Side-chain choices in a minibinder against a transglutaminase-like protein

A surface that mixes nonpolar side chains with exposed backbone poses a double problem: a binder has to cover the greasy parts closely while leaving the polar groups with hydrogen-bond partners. The target here, a transglutaminase-like superfamily protein from Micrococcaceae, presented such a surface to the two helices of a 64-residue minibinder. All structures and effects on binding were computed rather than measured.

Target sequence: MSLPISRQPTVVPRRLFRFRTHAAVGVAWVMTLLPPTLLRSVLHGLSHPHRSTNTRQARLMRAAVCAVSARCAGEGCLQRSIAAFMLCRMEGHSPGWKTGYQLEPFAAHAWIEVDGVPIDEPHRIRSYVPVLTVAQPGETSNK

Starting binder sequence: SEADRRDKLLLAQHLAARTNLRRKLREYTQAGDVGQARALRFALRGFLYNIPRIQARRRARAAA

Here is the predicted structure of the unmutated complex.
């Protein structure tokens, strides 16, 4: 008989999830130092074509990253996006990842996406001009 | 072609933004906004990556 189901298909102890969250934040800090081409290539290589991702799980992962790191909760959007991506991967999900800018007012940003929808970002992010993209794996990447 | 028109527009946007990015990077760096300065510095390096790829894609399309 299978074990009782918790709140999602994966059964991960809270201690392991917290450890993974801190690890993701730490690794993401180091990854912010990489050249952009290498960073995109690493994230693309970590994408897994057989993994699904839903908005609720991605939101949970992003929130967890922000809960353990003030920089990720605040002005560290690049680190936040990478850490959320990494935590999703550790938890069996594979979201999209983007960086982009807007011209007026001029600003740059980095975020994760599910099915083309930015996770927990202001609506204006949808109008940003993309610069680097790691597509969410699956059929939606062909649209 | 529509794909080439989109690449042409995207290229123009990137080139225009690159000039503004350098100015904004100086402004945020002087103000001590480390988070925005890092994000802008990363975007500027991303333009260096992305612009040649768009140009190469356009050249390949023209040669076909």
């Amino acid at each position: 008989m299978s074990l009782p189901i918790s709140r999602q298909p994966t059964v991960v102890p809270r201690r392991l999830f917290r450890f993974r969250t801190h690890a993701a934040v730490g690794v993401a800090w180091v990854m912010t130092l990489l050249p952009p081409t290498l960073l995109r290539s690493v994230l693309h290589g970590l994408s897994h074509p057989h993994r699904s991702t839903n908005t609720r799980q991605a939101r949970l992962m992003r929130a967890a990253v922000c809960a353990v790191s003030a920089r990720c909760a605040g002005e560290g959007c690049l680190q936040r996006s990478i850490a959320a991506f990494m935590l999703c991967r550790m938890e069996g999900h594979s979201p999209g990842w983007k960086t982009g800018y807007q011209l007026e007012p001029f600003a740059a940003h980095a975020w994760i996406e599910v099915d083309g929808v930015p996770i927990d970002e202001p609506h204006r992010i949808r109008s940003y001009v993309p610069v680097l993209t790691v597509a969410q794996p699956g059929e939606t990447s062909n649209k | 072609s529509e794909a080439d028109r989109r690449d042409k527009l995207l290229l123009a946007q990137h080139l225009a933004a690159r000039t503004n990015l350098r100015r904004k990077l100086r402004e945020y760096t002087q103000a001590g906004d480390v988070g925005q300065a890092r994000a802008l510095r990363f975007a500027l390096r991303g333009f260096l990556y992305n612009i040649p790829r768009i140009q190469a894609r356009r050249r390949a399309r023209a040669a076909a």

The first step was A39→F in the binder's second helix, where alanine touched target A108. The predicted outcome for engagement of the target was a large improvement, and the substitution was kept. The phenylalanine reached target C77, L78 and H109 as well as A108, probably filling space that a methyl group had left empty. In the first helix, binder A16 and N20 also gained contacts with target L103.

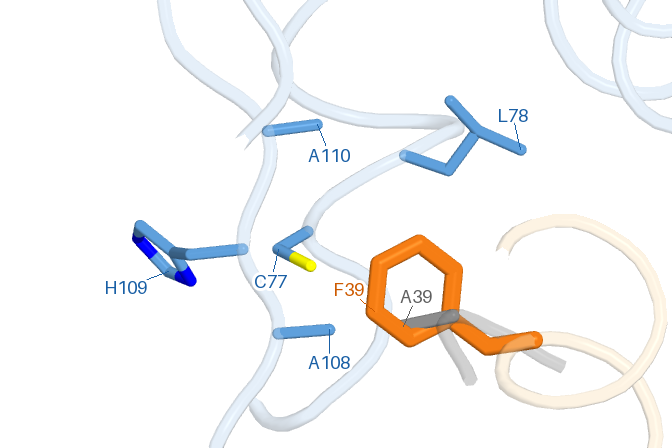
Binder A39→F near target C77, L78, A108, H109 and A110, with the old side chain gray, the new one orange and target residues blue. Only one of the repeated predictions is pictured each time, with dashes for its possible hydrogen bonds; only those that persist from model to model count as bonds in the text.

R23→E reversed a charge in the binder's first helix, where arginine only grazed target E104. The model suggested that affinity stayed about where it was, and R23 was retained. The glutamate found no steady partner, so this position seemed to contribute little.

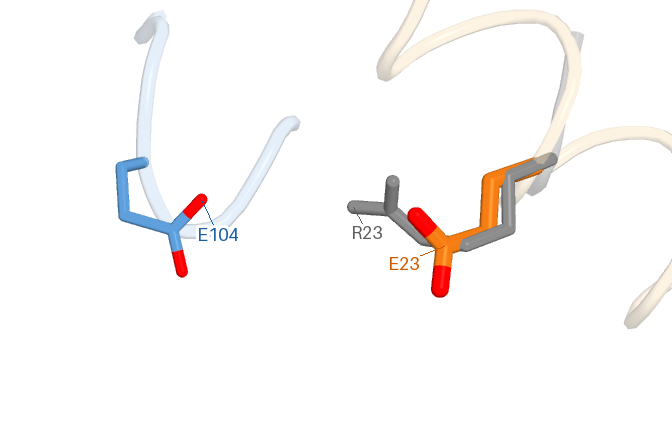
Binder R23→E near target E104.

H14→Y replaced a first-helix histidine that lay against target Y101 and hydrogen-bonded to it through both backbone and side chain. Built into the best design so far, it loosened predicted binding greatly and was dropped. Tyrosine still touched Y101 but bonded to the backbone of target P130 instead, apparently a poor exchange for the original bonds.

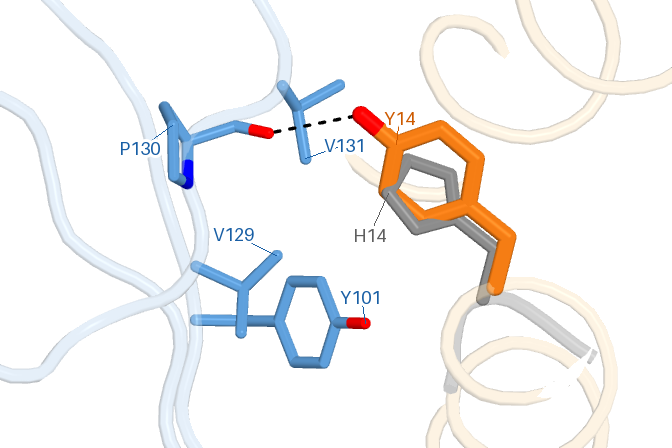
Binder H14→Y near target Y101, V129, P130 and V131.

G46→F added a ring to the second helix, where glycine lightly brushed target P36 and V131. With it, the modelled complex seemed more loosely bound, so glycine stayed. The ring packed against target P36, V131 and L132, but binder Q13 and H14 lost their hydrogen bonds to target Y101. Bulk on one helix may have shifted the other.

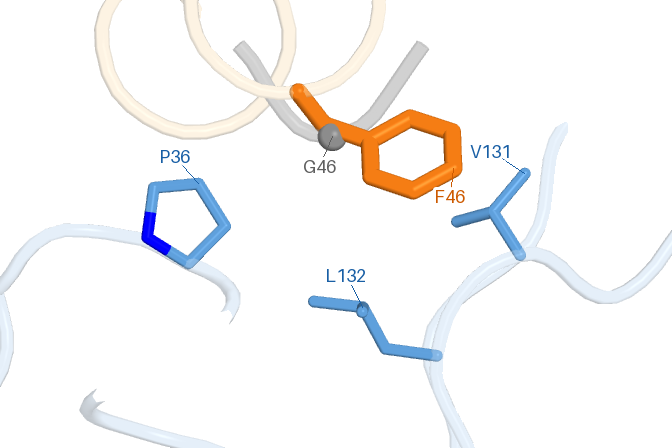
Binder G46→F near target P36, V131 and L132.

K24→I changed a first-helix lysine that rested on target F106. The computed outcome was a large loss, and lysine was retained. Isoleucine still touched F106, but binder A17 no longer did, and binder N20 lost its bond to the backbone of target L103. A short, branched side chain may have fitted this target loop less well than a long, flexible one.

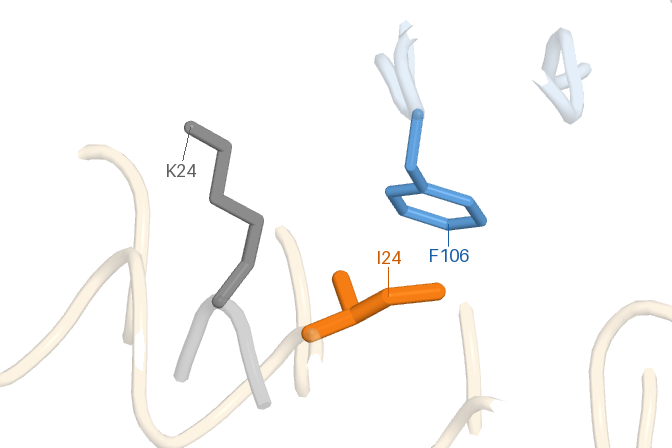
Binder K24→I near target F106.

A17→F enlarged a first-helix alanine that contacted target Y101 and F106. The model put affinity at about the same level, and the substitution was not carried forward. The ring added contacts with target Q102, L103 and V129, while the hydrogen bonds from binder Q13 and H14 to target Y101 disappeared. Gain and loss plausibly cancelled.

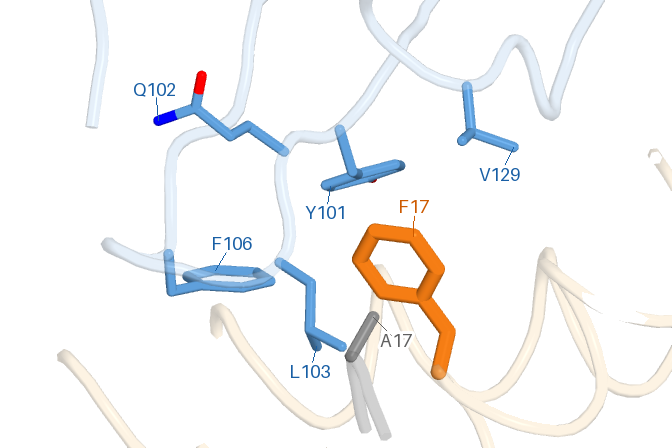
Binder A17→F near target Y101, Q102, L103, F106 and V129.

H14→I put a branched hydrocarbon in place of the binder histidine bonded to target Y101. In the best design so far, it sharply weakened predicted binding and was set aside. The variant could not be placed reliably on the target, so its contacts were unknown, although isoleucine's lack of a hydrogen-bonding side chain was a possible cause.

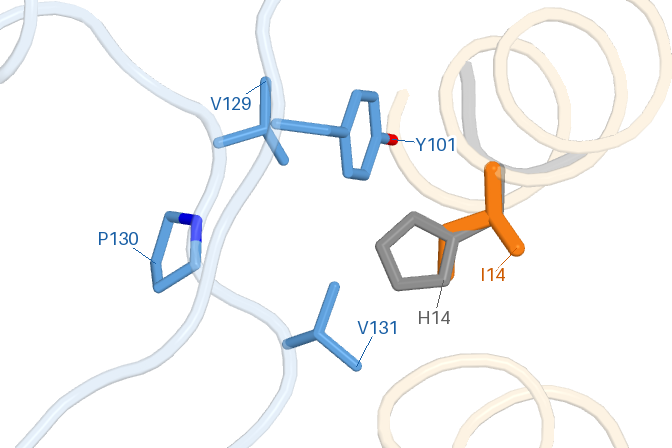
Binder H14→I, laid onto the earlier design's pose, near target Y101, V129, P130 and V131.

F39→Y added a hydroxyl to the binder ring lying against target C77, L78, A108 and H109. The modelled complex seemed far more loosely bound, and phenylalanine stayed. Tyrosine kept most of the packing and bonded to the backbone of H109, while binder N20 lost its bond to target L103. The contacts hardly explained so large a loss, but stripping water from the hydroxyl may have cost more than the new bond repaid.

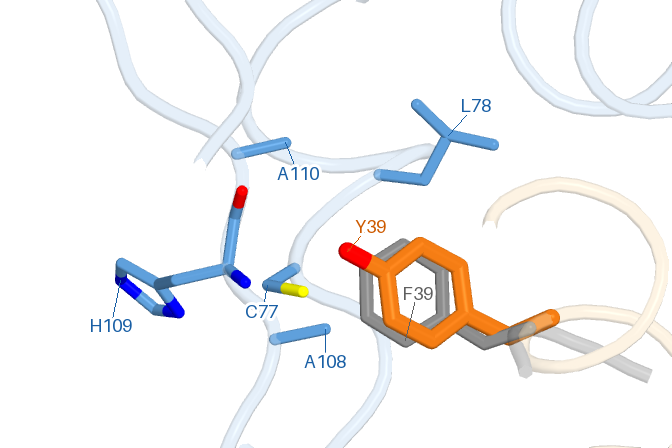
Binder F39→Y near target C77, L78, A108, H109 and A110.

F39→L exchanged the same ring, with its contacts around target L78 and A108, for a smaller aliphatic group. The predicted result was a large loss, and leucine was rejected. No trustworthy bound arrangement emerged. Taken with alanine and tyrosine, this suggested that the site preferred a large, flat and wholly nonpolar side chain.

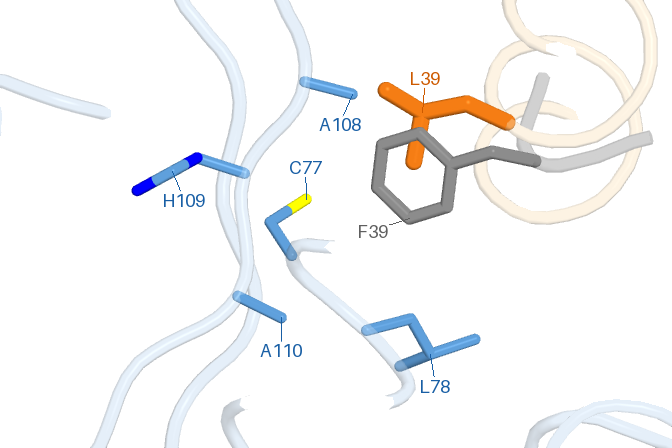
Binder F39→L near target C77, L78, A108, H109 and A110.

R45→E reversed the charge of a second-helix residue that leaned on target P36. The model indicated little change in affinity, and arginine remained. Glutamate leaned on P36 too, so the contact probably relied on the methylene groups common to both side chains.

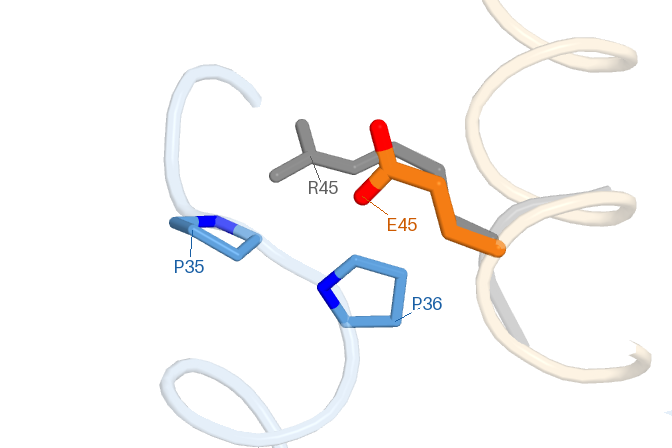
Binder R45→E near target P35 and P36.

A17→M lengthened the binder alanine beside target Y101 and F106. Introduced into the best design so far, it loosened predicted binding and was discarded. Methionine also reached target L103, but binder Q13 and H14 lost their hydrogen bonds to target Y101, as they had with phenylalanine here. The flexible chain perhaps offered less compensation than the broad ring had.

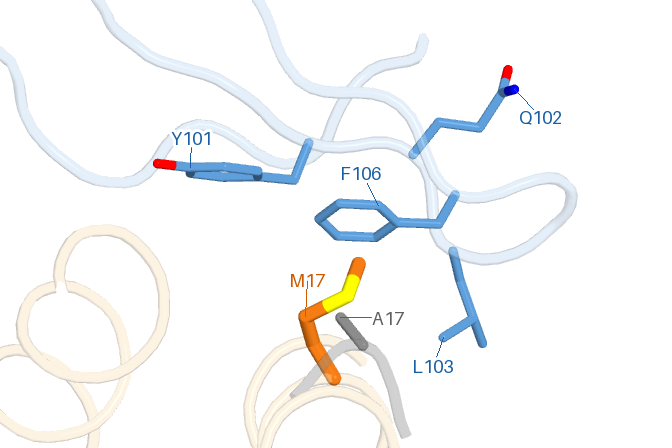
Binder A17→M near target Y101, Q102, L103 and F106.

A43→M lengthened a second-helix alanine that scarcely reached target A108. With it, the modelled complex seemed more tightly bound, and this variant became the best design so far. Methionine lay across target strand residues T99, G100, A108 and V131. It probably filled a vacant space, and although binder N50 lost its packing against V131, the hydrogen bonds to target Y101 survived.

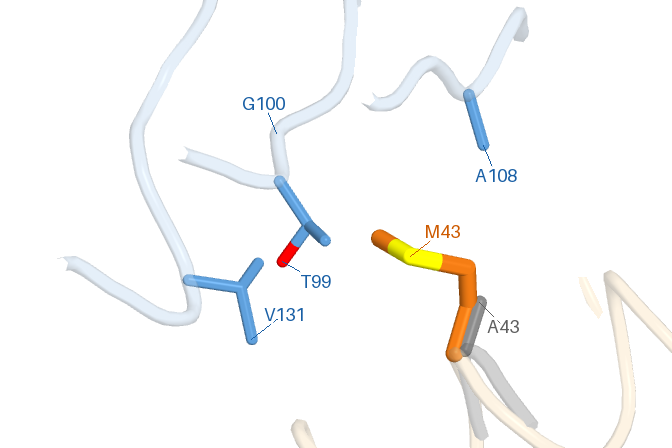
Binder A43→M near target T99, G100, A108 and V131.

H14→V placed a small branched residue where the binder histidine packed against and bonded to target Y101. The outcome for predicted engagement was a large loss, and histidine stayed. Valine made only glancing contact with Y101, and neighbouring binder Q13 lost its backbone bond to that residue. Valine appeared to supply neither the reach nor the polarity of histidine.

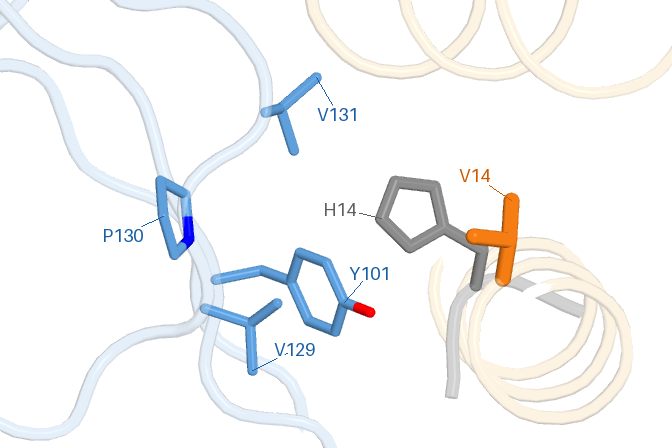
Binder H14→V near target Y101, V129, P130 and V131.

F47→V shrank a second-helix residue that by then touched target Y101, F106 and V131. The model suggested higher affinity than before, and the substitution was carried forward. Valine touched only V131, while binder Q13 gained packing against target Y101, L103 and V129. Removing the ring may have let the first helix settle differently, outweighing the contacts that binder A17 and N20 lost with target F106 and L103, respectively.

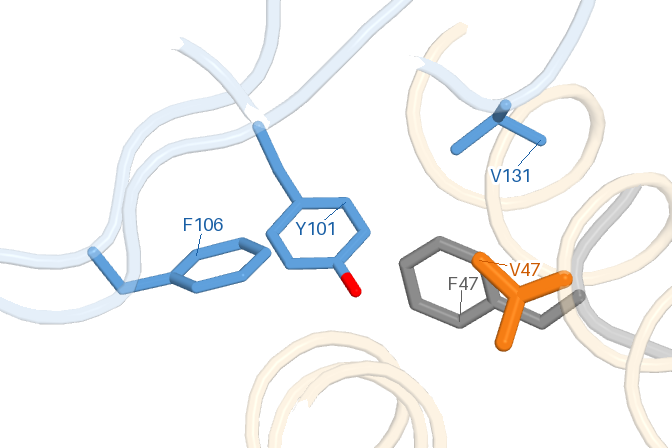
Binder F47→V near target Y101, F106 and V131.

G46→A added a methyl group to the binder glycine that skimmed target P36 and V131. Built into the best design so far, it left predicted binding about the same and was not adopted. Alanine touched target P36 and L132 and, unlike phenylalanine here, spared the bonds to target Y101. There seemed to be room for a small group but little to gain from it.

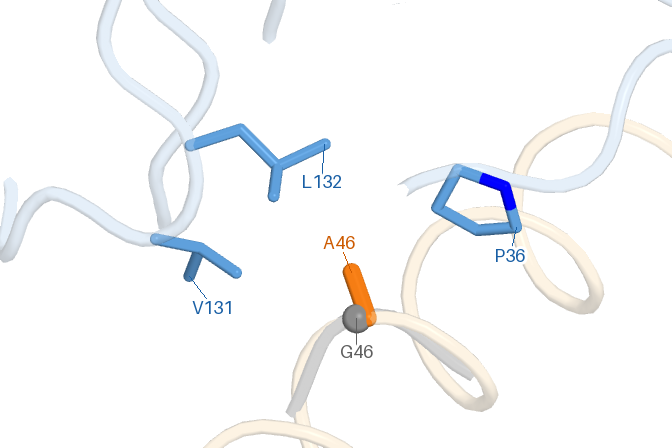
Binder G46→A near target P36, V131 and L132.

H14→W substituted a larger nitrogen-containing ring system for the binder histidine bonded to target Y101. The modelled complex seemed more loosely bound, so histidine was retained. Tryptophan packed against target Y101 and V131, but the hydrogen bonds to Y101 from this position and from binder Q13 were gone. The extra surface apparently could not replace them.

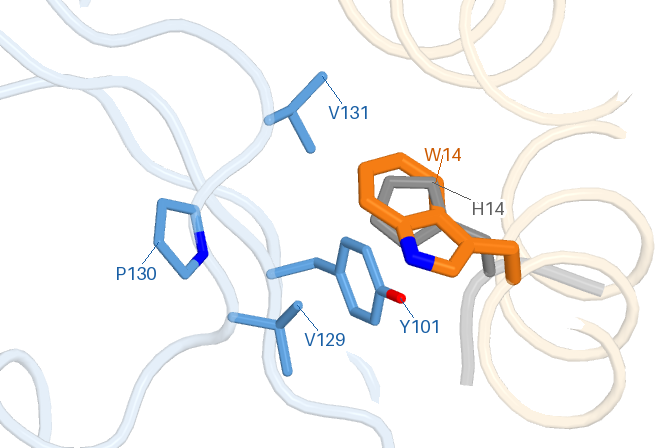
Binder H14→W near target Y101, V129, P130 and V131.

D33→E extended an acidic residue in the binder's loop, close to the likewise negative target E75. The computed outcome was essentially no change, and aspartate stayed. Glutamate remained near E75, so any repulsion presumably persisted.

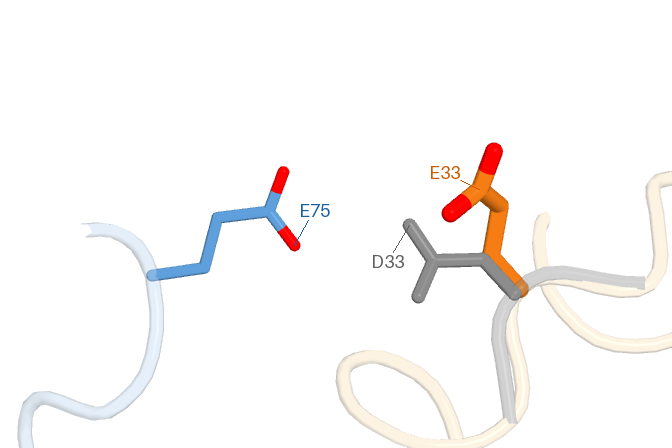
Binder D33→E near target E75.

The best design overall combined A39→F, A43→M and F47→V. It ranked far above the starting design in predicted binding, and its interface was modelled with confidence.

Final binder sequence: SEADRRDKLLLAQHLAARTNLRRKLREYTQAGDVGQARFLRFMLRGVLYNIPRIQARRRARAAA

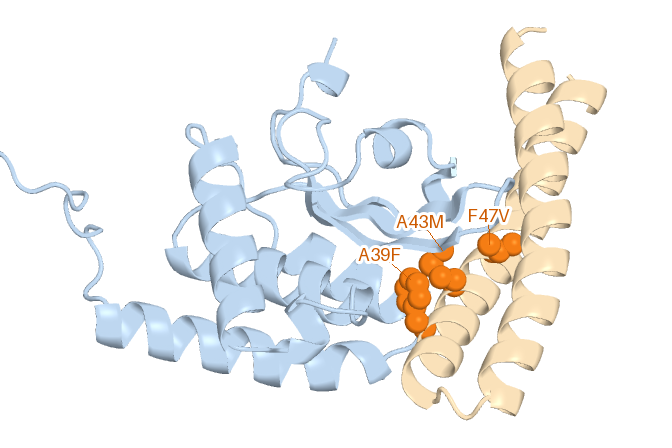
The whole final complex, with the target pale blue, the binder pale orange and the side chains from A39→F, A43→M and F47→V as orange spheres.

On the binder's second helix, the predictions favored nonpolar side chains matched to the available space: phenylalanine at 39 against target C77, L78, A108 and H109, methionine at 43 across the target strands, and the smaller valine at 47 against target V131. Binder F42 added packing around target P36 and L78, although it was never varied. On the first helix, they favored histidine at 14, hydrogen-bonded to target Y101 alongside binder Q13, and lysine over isoleucine at 24.

The predictions argued against alanine, leucine or tyrosine at binder position 39, against every replacement tried for H14, and against phenylalanine at 46 or methionine at 17. They were largely indifferent to charge reversal at 23 and 45. Added bulk was favored only where it brought nonpolar contact while leaving the hydrogen bonds to target Y101 intact.